The starting design is an antibody Fv modelled against a DNA-binding protein from Hyphomicrobiales, with its heavy-chain loops set along a helix near the target's N-terminus. All structures and outcomes here are computed, and none has been tested experimentally.

Target: MSETQKLLREIEEFVRVSPMSETTFGRKAVNDGKLVPRLRAGGSVTLEKAADIRRFIAANAATVAGHSPAVSANRDAEITGGAA

Starting design: VH: EVKLQQSGAELVKPGASVKLSCTASGFSVTDHIMHWVKQRPGQGLEWIGRIHAKFGSIKYDPKFQGKATITVDMYSNIAYLRLTSLTSEDTAVYYCGREEHRLPGDLWGAGTTVTVSS VL: DIELTQSPSSVPVTLGESVSISCRSSTSLLDENGRNRLYWFLQRPGQSPQLLIYYASNRYSGVSDRFSGSGSGTDFTLRISRVEAGDFGVYYCLQAIKGSDTFGSGTKLEIK

Here is the predicted structure of the unmutated complex.
Amino acid sequence: MSETQKLLREIEEFVRVSPMSETTFGRKAVNDGKLVPRLRAGGSVTLEKAADIRRFIAANAATVAGHSPAVSANRDAEITGGAA
Amino acid sequence: EVKLQQSGAELVKPGASVKLSCTASGFSVTDHIMHWVKQRPGQGLEWIGRIHAKFGSIKYDPKFQGKATITVDMYSNIAYLRLTSLTSEDTAVYYCGREEHRLPGDLWGAGTTVTVSS
Amino acid sequence: DIELTQSPSSVPVTLGESVSISCRSSTSLLDENGRNRLYWFLQRPGQSPQLLIYYASNRYSGVSDRFSGSGSGTDFTLRISRVEAGDFGVYYCLQAIKGSDTFGSGTKLEIK
Repeated sequence: MSETQKLLREIEEFVRVSPMSETTFGRKAVNDGKLVPRLRAGGSVTLEKAADIRRFIAANAATVAGHSPAVSANRDAEITGGAA
Repeated sequence: EVKLQQSGAELVKPGASVKLSCTASGFSVTDHIMHWVKQRPGQGLEWIGRIHAKFGSIKYDPKFQGKATITVDMYSNIAYLRLTSLTSEDTAVYYCGREEHRLPGDLWGAGTTVTVSS
Repeated sequence: DIELTQSPSSVPVTLGESVSISCRSSTSLLDENGRNRLYWFLQRPGQSPQLLIYYASNRYSGVSDRFSGSGSGTDFTLRISRVEAGDFGVYYCLQAIKGSDTFGSGTKLEIK
């Protein structure tokens, strides 16, 4: 898998669970609403833009998850395994 | 081998709660969306919800809000479904399924039968 | 709230015949990239569901070419050519475009 294909997969995985569209993702991450289609068509981005995209994903994953339940490296996603 | 192993059958009383497990082998539950699906005897498939543990994303069908809770234990590599305030309407087979890169249900567990009986 | 309507609810079929199964969505399932987020599953009696078709028309790995999917937007068809004994069971469509996922009500393929 090429570096561009790896980046595209990372974007698609995030967008799958995000309320934002691919167009909104591209616009907010790198000011390019056509980002995702261009990557699918074999386009590329600079190393700087690729880093910006990854930082955007990281920042928005943490923010969407709230104060952090899913971002702790060793944290069990089962926050409340209470008696039922 | 890539597989999902579901916990055994449950016989429970009305008003109780139950926690069903789905253990993944050959992949990490944090790297995939995990789905839960209900099927009542003789009825169709009902989507309950999904979790993507990597992003802390959980989505439920509104019908199951307050009934179902989906969690993941990343250390043991297990997805869980907790059902509360059980009634006869909760008698069903519950399946877990994996989603490989926008292919929901590319891998399924064998299902866990829950029978709610007085 | 996306509804999937499958028809018929059941269809008796003779071995070797071909059959078509319909799934209609209340809302277009085309995503912004022109992909239909519509999937077909088979559940044989006593078994878990299995994925047959993804993105409306792509066969999943290992699925016989006797299965073909077609349609776009809101109207989708699964065709089963030369029905074999292993094809009997219940067929479900699933939408996964955005928000909650939804199964259709199912179409039961029965021996005539």

Binder residues carry H: or L: for the heavy or light chain, and unprefixed residues belong to the target. Numbering is sequential along each chain.

In CDR-H2, H:F55 lies against E13, F14, V17 and I57, while H:H52 and H:S57 touch V17. Salt bridges join H:K54 to E13, H:E100 to R9, and both H:E99 and L:D101 to R16. In CDR-L1, L:E32 hydrogen-bonds to E22 and T23. Each design is compared with the template, the best design so far.

## Design 1

How do L:R35W and L:D101Y affect the bound state?

Prediction: They destabilise it. In the template, L:R35 sits near the like-charged R40 and L:D101 pairs with R16. Tyrosine cannot keep that salt bridge, which may matter, but the variant cannot be placed reliably enough to read its contacts.

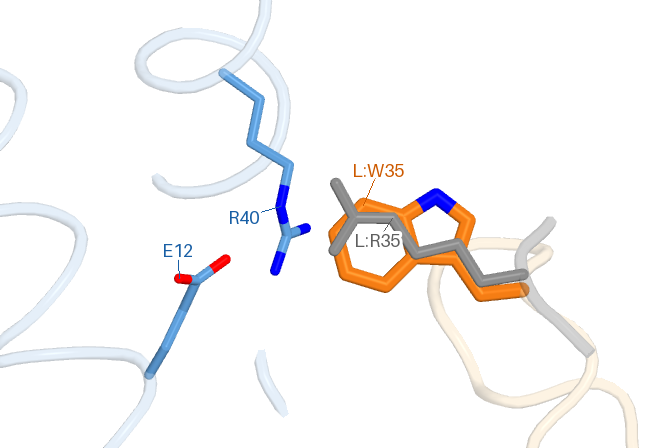
L:R35W overlaid on the template's pose near E12 and R40, with the old side chain gray, the new one orange and target residues blue. Each close-up shows one of several predicted models, with close polar atoms joined by dashes; the discussion ignores those that don't recur across predictions.

## Design 2

Would H:G56S with L:D101E be a gain or a loss?

Prediction: Neither, so the template stays. H:S56 grazes A65, where glycine has no steady contact, and the longer acid at L:101 keeps the R16 salt bridge. The pose shifts, parting H:I33 from V17 and H:R50 from R16.

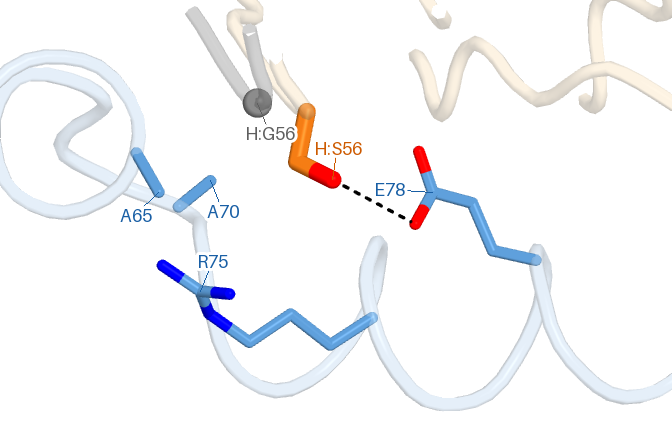
H:G56S with A65, A70, R75 and E78.

## Design 3

If the budget covers only improved binders, does H:H52F qualify?

Prediction: It qualifies; modelled binding goes up, and H:H52F enters the template. Histidine touches V17, whereas phenylalanine reaches E13 too. The more hydrophobic ring probably suits valine and the carbon stem of glutamate. In the shifted pose, H:R102 also pairs with E22.

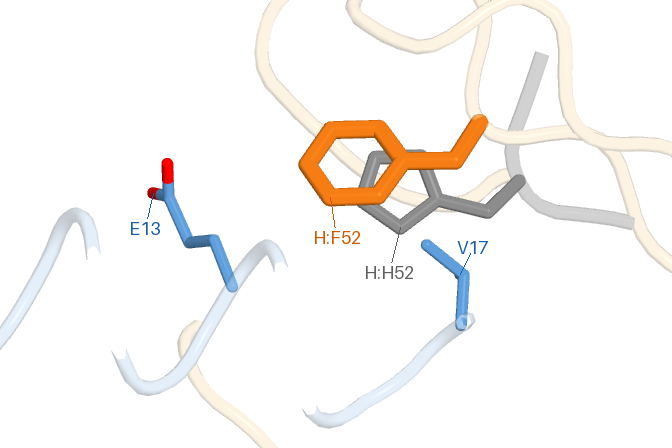
H:H52F with E13 and V17.

## Design 4

Does H:I33V gain or lose affinity against the template?

Prediction: It loses affinity. This CDR-H1 isoleucine rests on R16, which valine, one carbon smaller, hardly reaches. H:H101 also loses its packing on E12, and H:R102 its bridge to E22. Side-chain reach appears to matter here.

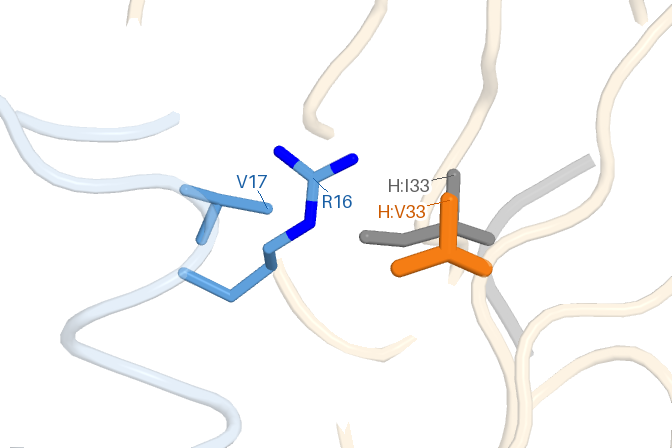
H:I33V with R16 and V17.

## Design 5

Do H:S57A and L:G99Q leave affinity unchanged?

Prediction: No, computed affinity increases, and both edits join the template. Without serine's hydroxyl, H:A57 touches V64 as well as V17. In CDR-L3, L:Q99 replaces a glycine lacking steady contacts, lies against V17 and S18, and hydrogen-bonds to the S18 backbone. The pose shifts, and either edit could account for the gain.

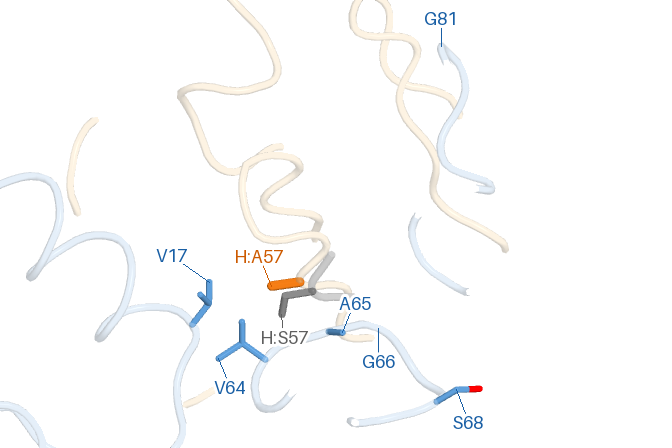
H:S57A with V17, V64 and A65.

## Design 6

What is the call on H:A57I with L:E32R: keep, cut or indifferent?

Prediction: Cut; expected binding worsens. Isoleucine adds A61 to alanine's contacts as the pose moves. L:R32 reverses the charge, keeping the hydrogen bond to T23 but losing the one to the E22 backbone. That loss is a plausible cause, though the edits are not separated.

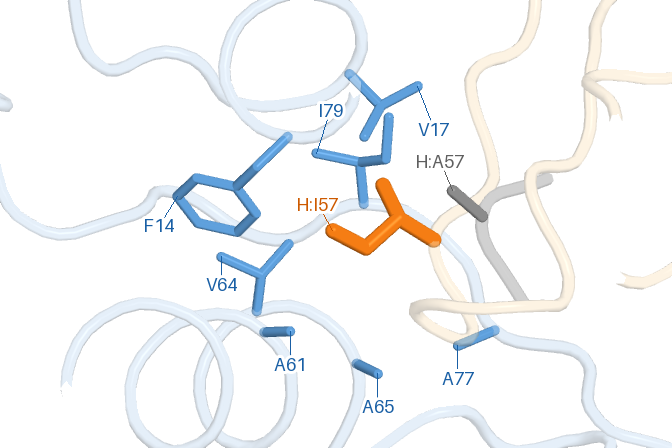
H:A57I with V17, A61 and V64.

## Design 7

How would you characterise the impact of H:H101D and L:E32L?

Prediction: The bound state is greatly destabilised. H:H101 lies against R9 and E12 and hydrogen-bonds to E12. Aspartate only brushes R9 and may be repelled by E12. Meanwhile, leucine cannot make the hydrogen bonds of L:E32 and merely skims S21 and T23, so both patches lose contact together.

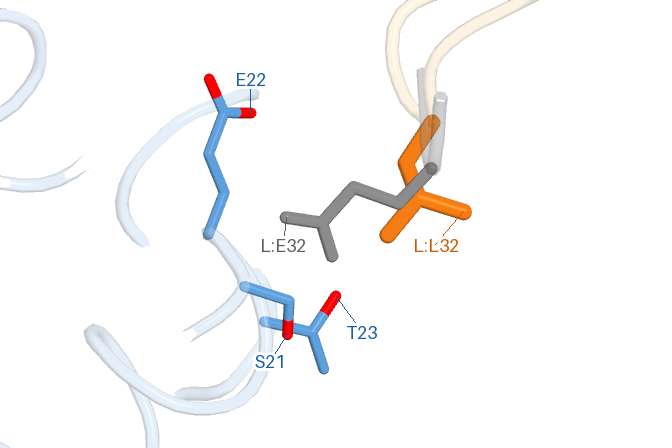
L:E32L with S21, E22 and T23.

## Design 8

Is L:R35F a gain or a loss for binding?

Prediction: Neither one, and it is not kept. Phenylalanine rests against R40 in a shifted pose, replacing a close approach of positive charges. That looks helpful, and the contacts do not explain why no benefit follows.

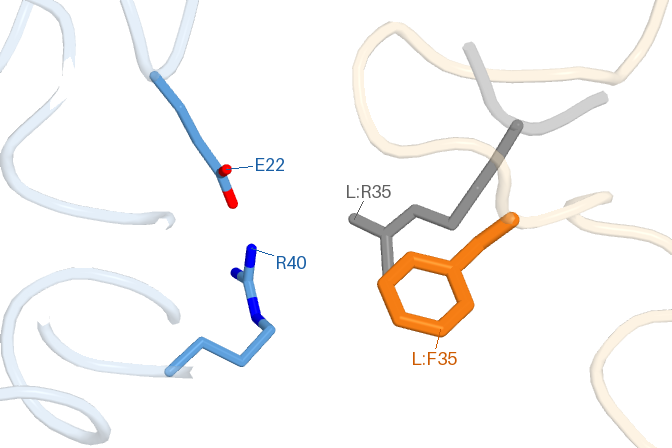
L:R35F with E22 and R40.

## Design 9

Does H:F52Y with H:R102S earn a place on a budget reserved for improvements?

Prediction: It does not; modelled binding goes down. Tyrosine keeps the ring's contacts and adds a hydrogen bond to E13, but serine gives up most of H:R102's contact with R16. The pose shifts and L:Q99 leaves V17. Lost packing may outweigh the new bond.

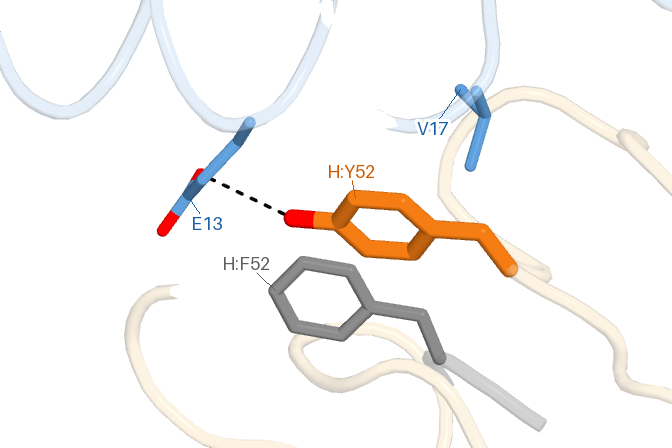
H:F52Y with E13 and V17.

## Design 10

Does L:E32D gain or lose affinity, and why?

Prediction: Neither; affinity is about conserved, and the template stays. The shorter acid hydrogen-bonds to S21 and T23 instead of the E22 backbone and T23, while L:R37 gains a salt bridge with E22. One polar network seems to substitute for another.

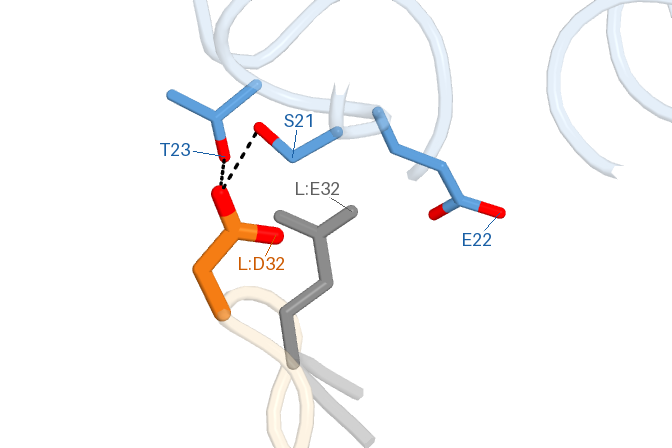
L:E32D with S21, E22 and T23.

## Design 11

Does H:A57L leave affinity intact?

Prediction: Yes, computed affinity is essentially intact, and alanine stays. Leucine touches the same V17 and V64, suggesting that this hydrophobic patch accepts its extra bulk without rewarding it.

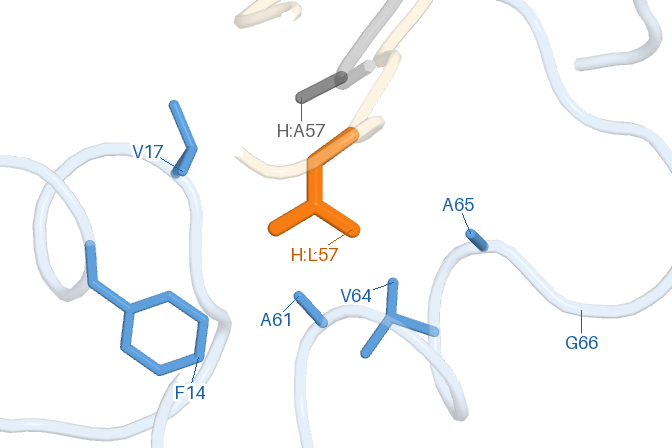
H:A57L with V17, A61 and V64.

## Design 12

Keep, cut or indifferent: which is H:F55N?

Prediction: Cut; expected binding worsens sharply. The template's phenylalanine sits against E13, F14 and I57. The variant has no reliable pose, but a small polar amide is presumably a poor replacement for a ring on this largely hydrophobic surface.

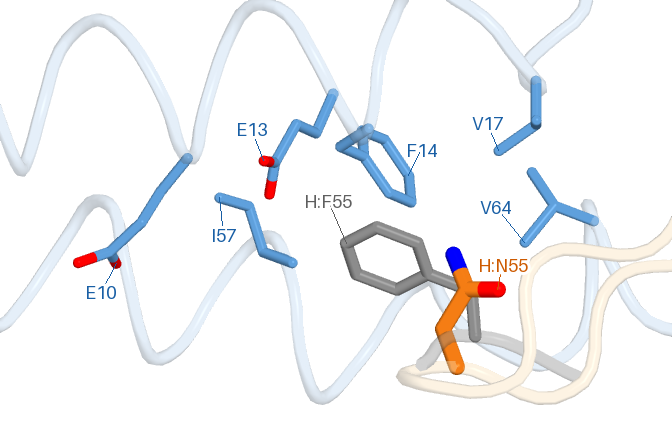
H:F55N overlaid on the template's pose near E13, F14, V17 and I57.

## Design 13

What do H:F55Y and H:H101F do to the bound state?

Prediction: It is destabilised. H:Y55 keeps F14 and I57 but loses E13. H:F101 touches R9, E12 and now E13, yet cannot make histidine's hydrogen bond to E12. Both positions remain aromatic, so the added hydroxyl, the missing bond or both may be responsible.

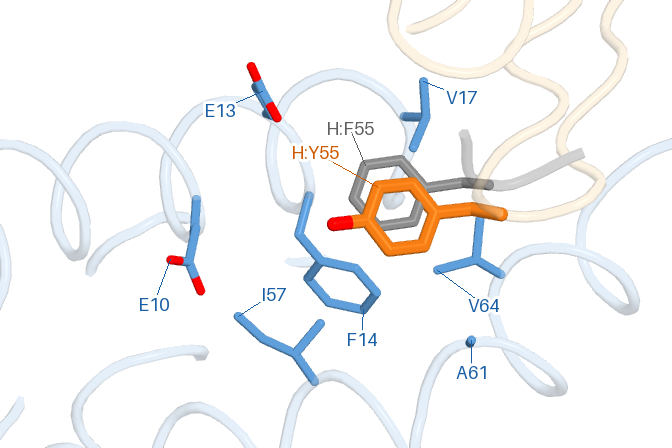
H:F55Y with E13, F14, V17 and I57.

## Design 14

Would H:I33G with H:I58G be a gain or a loss?

Prediction: A large loss. H:G33 gives up isoleucine's contacts with R16 and V17, and H:G58 trades contact with G66 for a faint touch on S68. The pose shifts. Glycine removes packing surface and may loosen both loops, and the result fits the earlier cost of shortening H:I33.

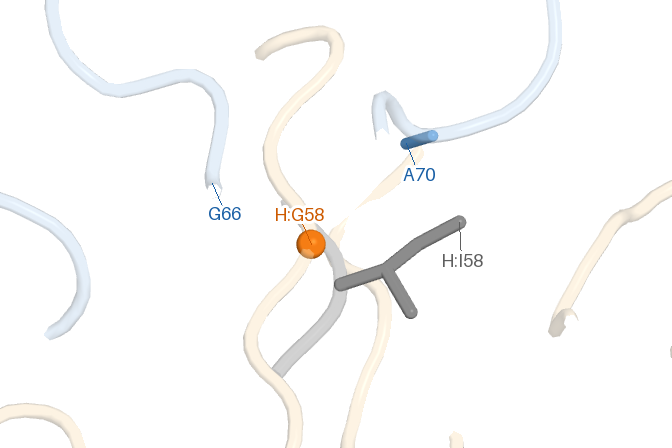
H:I58G with G66 and A70.

## Design 15

With funds only for stronger binders, does L:E32L alone qualify?

Prediction: It does not; modelled binding falls. The hydrogen bonds to the E22 backbone and T23 vanish, and leucine finds no steady contact in the shifted pose. The drop is smaller than in Design 7, implying that H:H101D adds harm there.

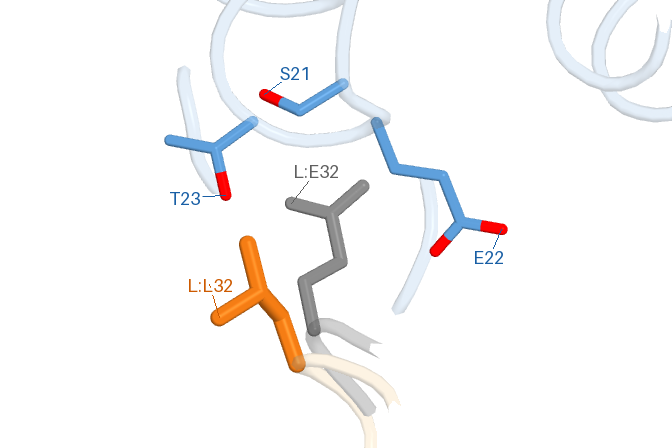
L:E32L with S21, E22 and T23.

## Design 16

Is affinity gained or lost with H:G56D and H:R102K?

Prediction: Neither; it is roughly conserved, and the edits are not kept. H:D56 retains glycine's backbone hydrogen bond to G66 and adds contact with A65. H:K102 exchanges packing on R16 for salt bridges with E12 and E22, but approaches the positive R40. These changes may cancel out.

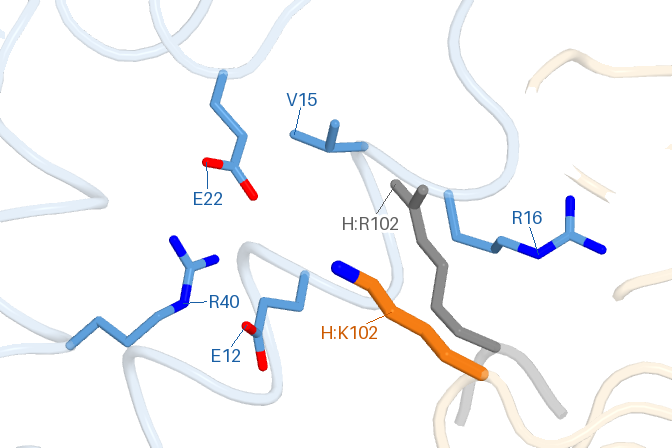
H:R102K with E12, R16, E22 and R40.

## Design 17

Is affinity intact after H:K54Q and L:E32S?

Prediction: No, computed affinity drops. Neutral glutamine loses lysine's salt bridge with E13, and serine only grazes T23, without glutamate's hydrogen bonds. H:F55 also slips off E13. Either edit could contribute.

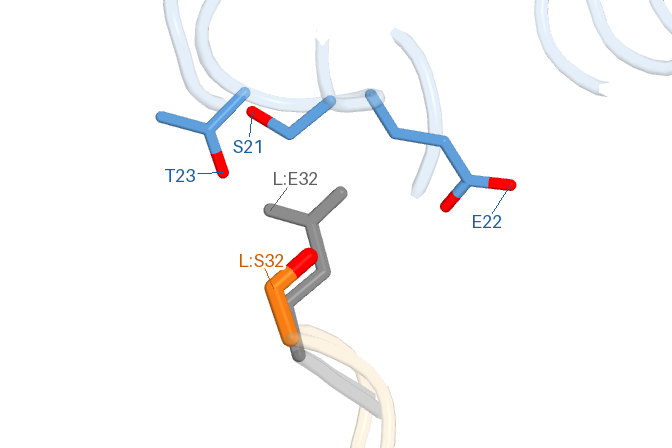
L:E32S with S21, E22 and T23.

## Design 18

What is your call on H:P104V with L:D101E: keep, cut or indifferent?

Prediction: Keep; expected binding improves, and both edits enter the template. H:V104 lightly touches R16, where proline has no steady contact, and L:E101 preserves the R16 salt bridge. H:I33, H:R50 and L:Q99 lose contact with V17, so the contacts do not readily explain the gain. L:D101E also appears in the neutral Design 2, but with another partner edit and template, so neither edit can take sole credit.

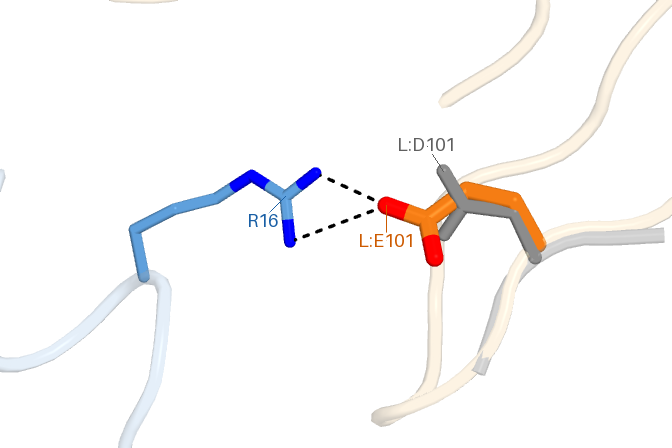
L:D101E with R16.

## The resulting Fv

Design 18 is the best overall, carrying H:H52F, H:S57A, H:P104V, L:G99Q and L:D101E. It is predicted to bind far better than the start, with moderate confidence in the modelled interface.

Final design: VH: EVKLQQSGAELVKPGASVKLSCTASGFSVTDHIMHWVKQRPGQGLEWIGRIFAKFGAIKYDPKFQGKATITVDMYSNIAYLRLTSLTSEDTAVYYCGREEHRLVGDLWGAGTTVTVSS VL: DIELTQSPSSVPVTLGESVSISCRSSTSLLDENGRNRLYWFLQRPGQSPQLLIYYASNRYSGVSDRFSGSGSGTDFTLRISRVEAGDFGVYYCLQAIKQSETFGSGTKLEIK

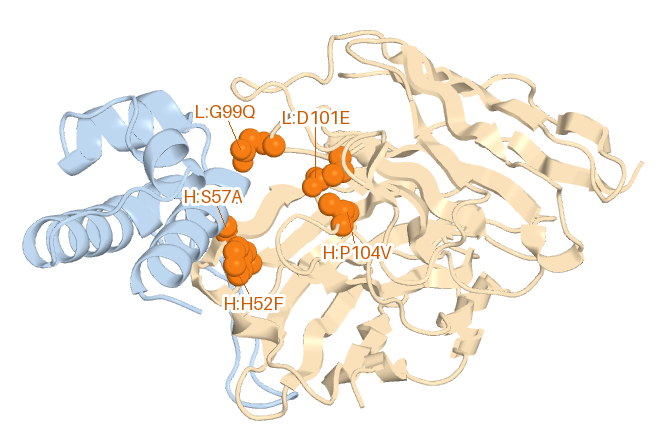
The final complex, with the target pale blue, the binder pale orange and side chains that differ from the start as orange spheres.

## What this target wants

The predictions favor hydrophobic contact along the helix bearing E13, F14, R16 and V17. Single edits support phenylalanine at H:52 and H:55 and isoleucine at H:33. Alanine or leucine serves at H:57, beside V17 and V64.

Around that patch, they favor polar partners. An acid at L:32, either glutamate or aspartate, hydrogen-bonds to the stretch from S21 to T23, and histidine at H:101 both packs against and bonds to E12. The best design also keeps acids at H:99 and L:101 facing R16, H:E100 facing R9 and H:K54 facing E13, although none of these salt bridges is tested alone. H:S57A with L:G99Q, and H:P104V with L:D101E, are favored as pairs.

The predictions argue against shrinking H:I33, or placing asparagine at H:55, leucine at L:32 or aspartate at H:101. An added hydrogen bond or salt bridge does not ensure better predicted binding when existing packing is lost alongside it.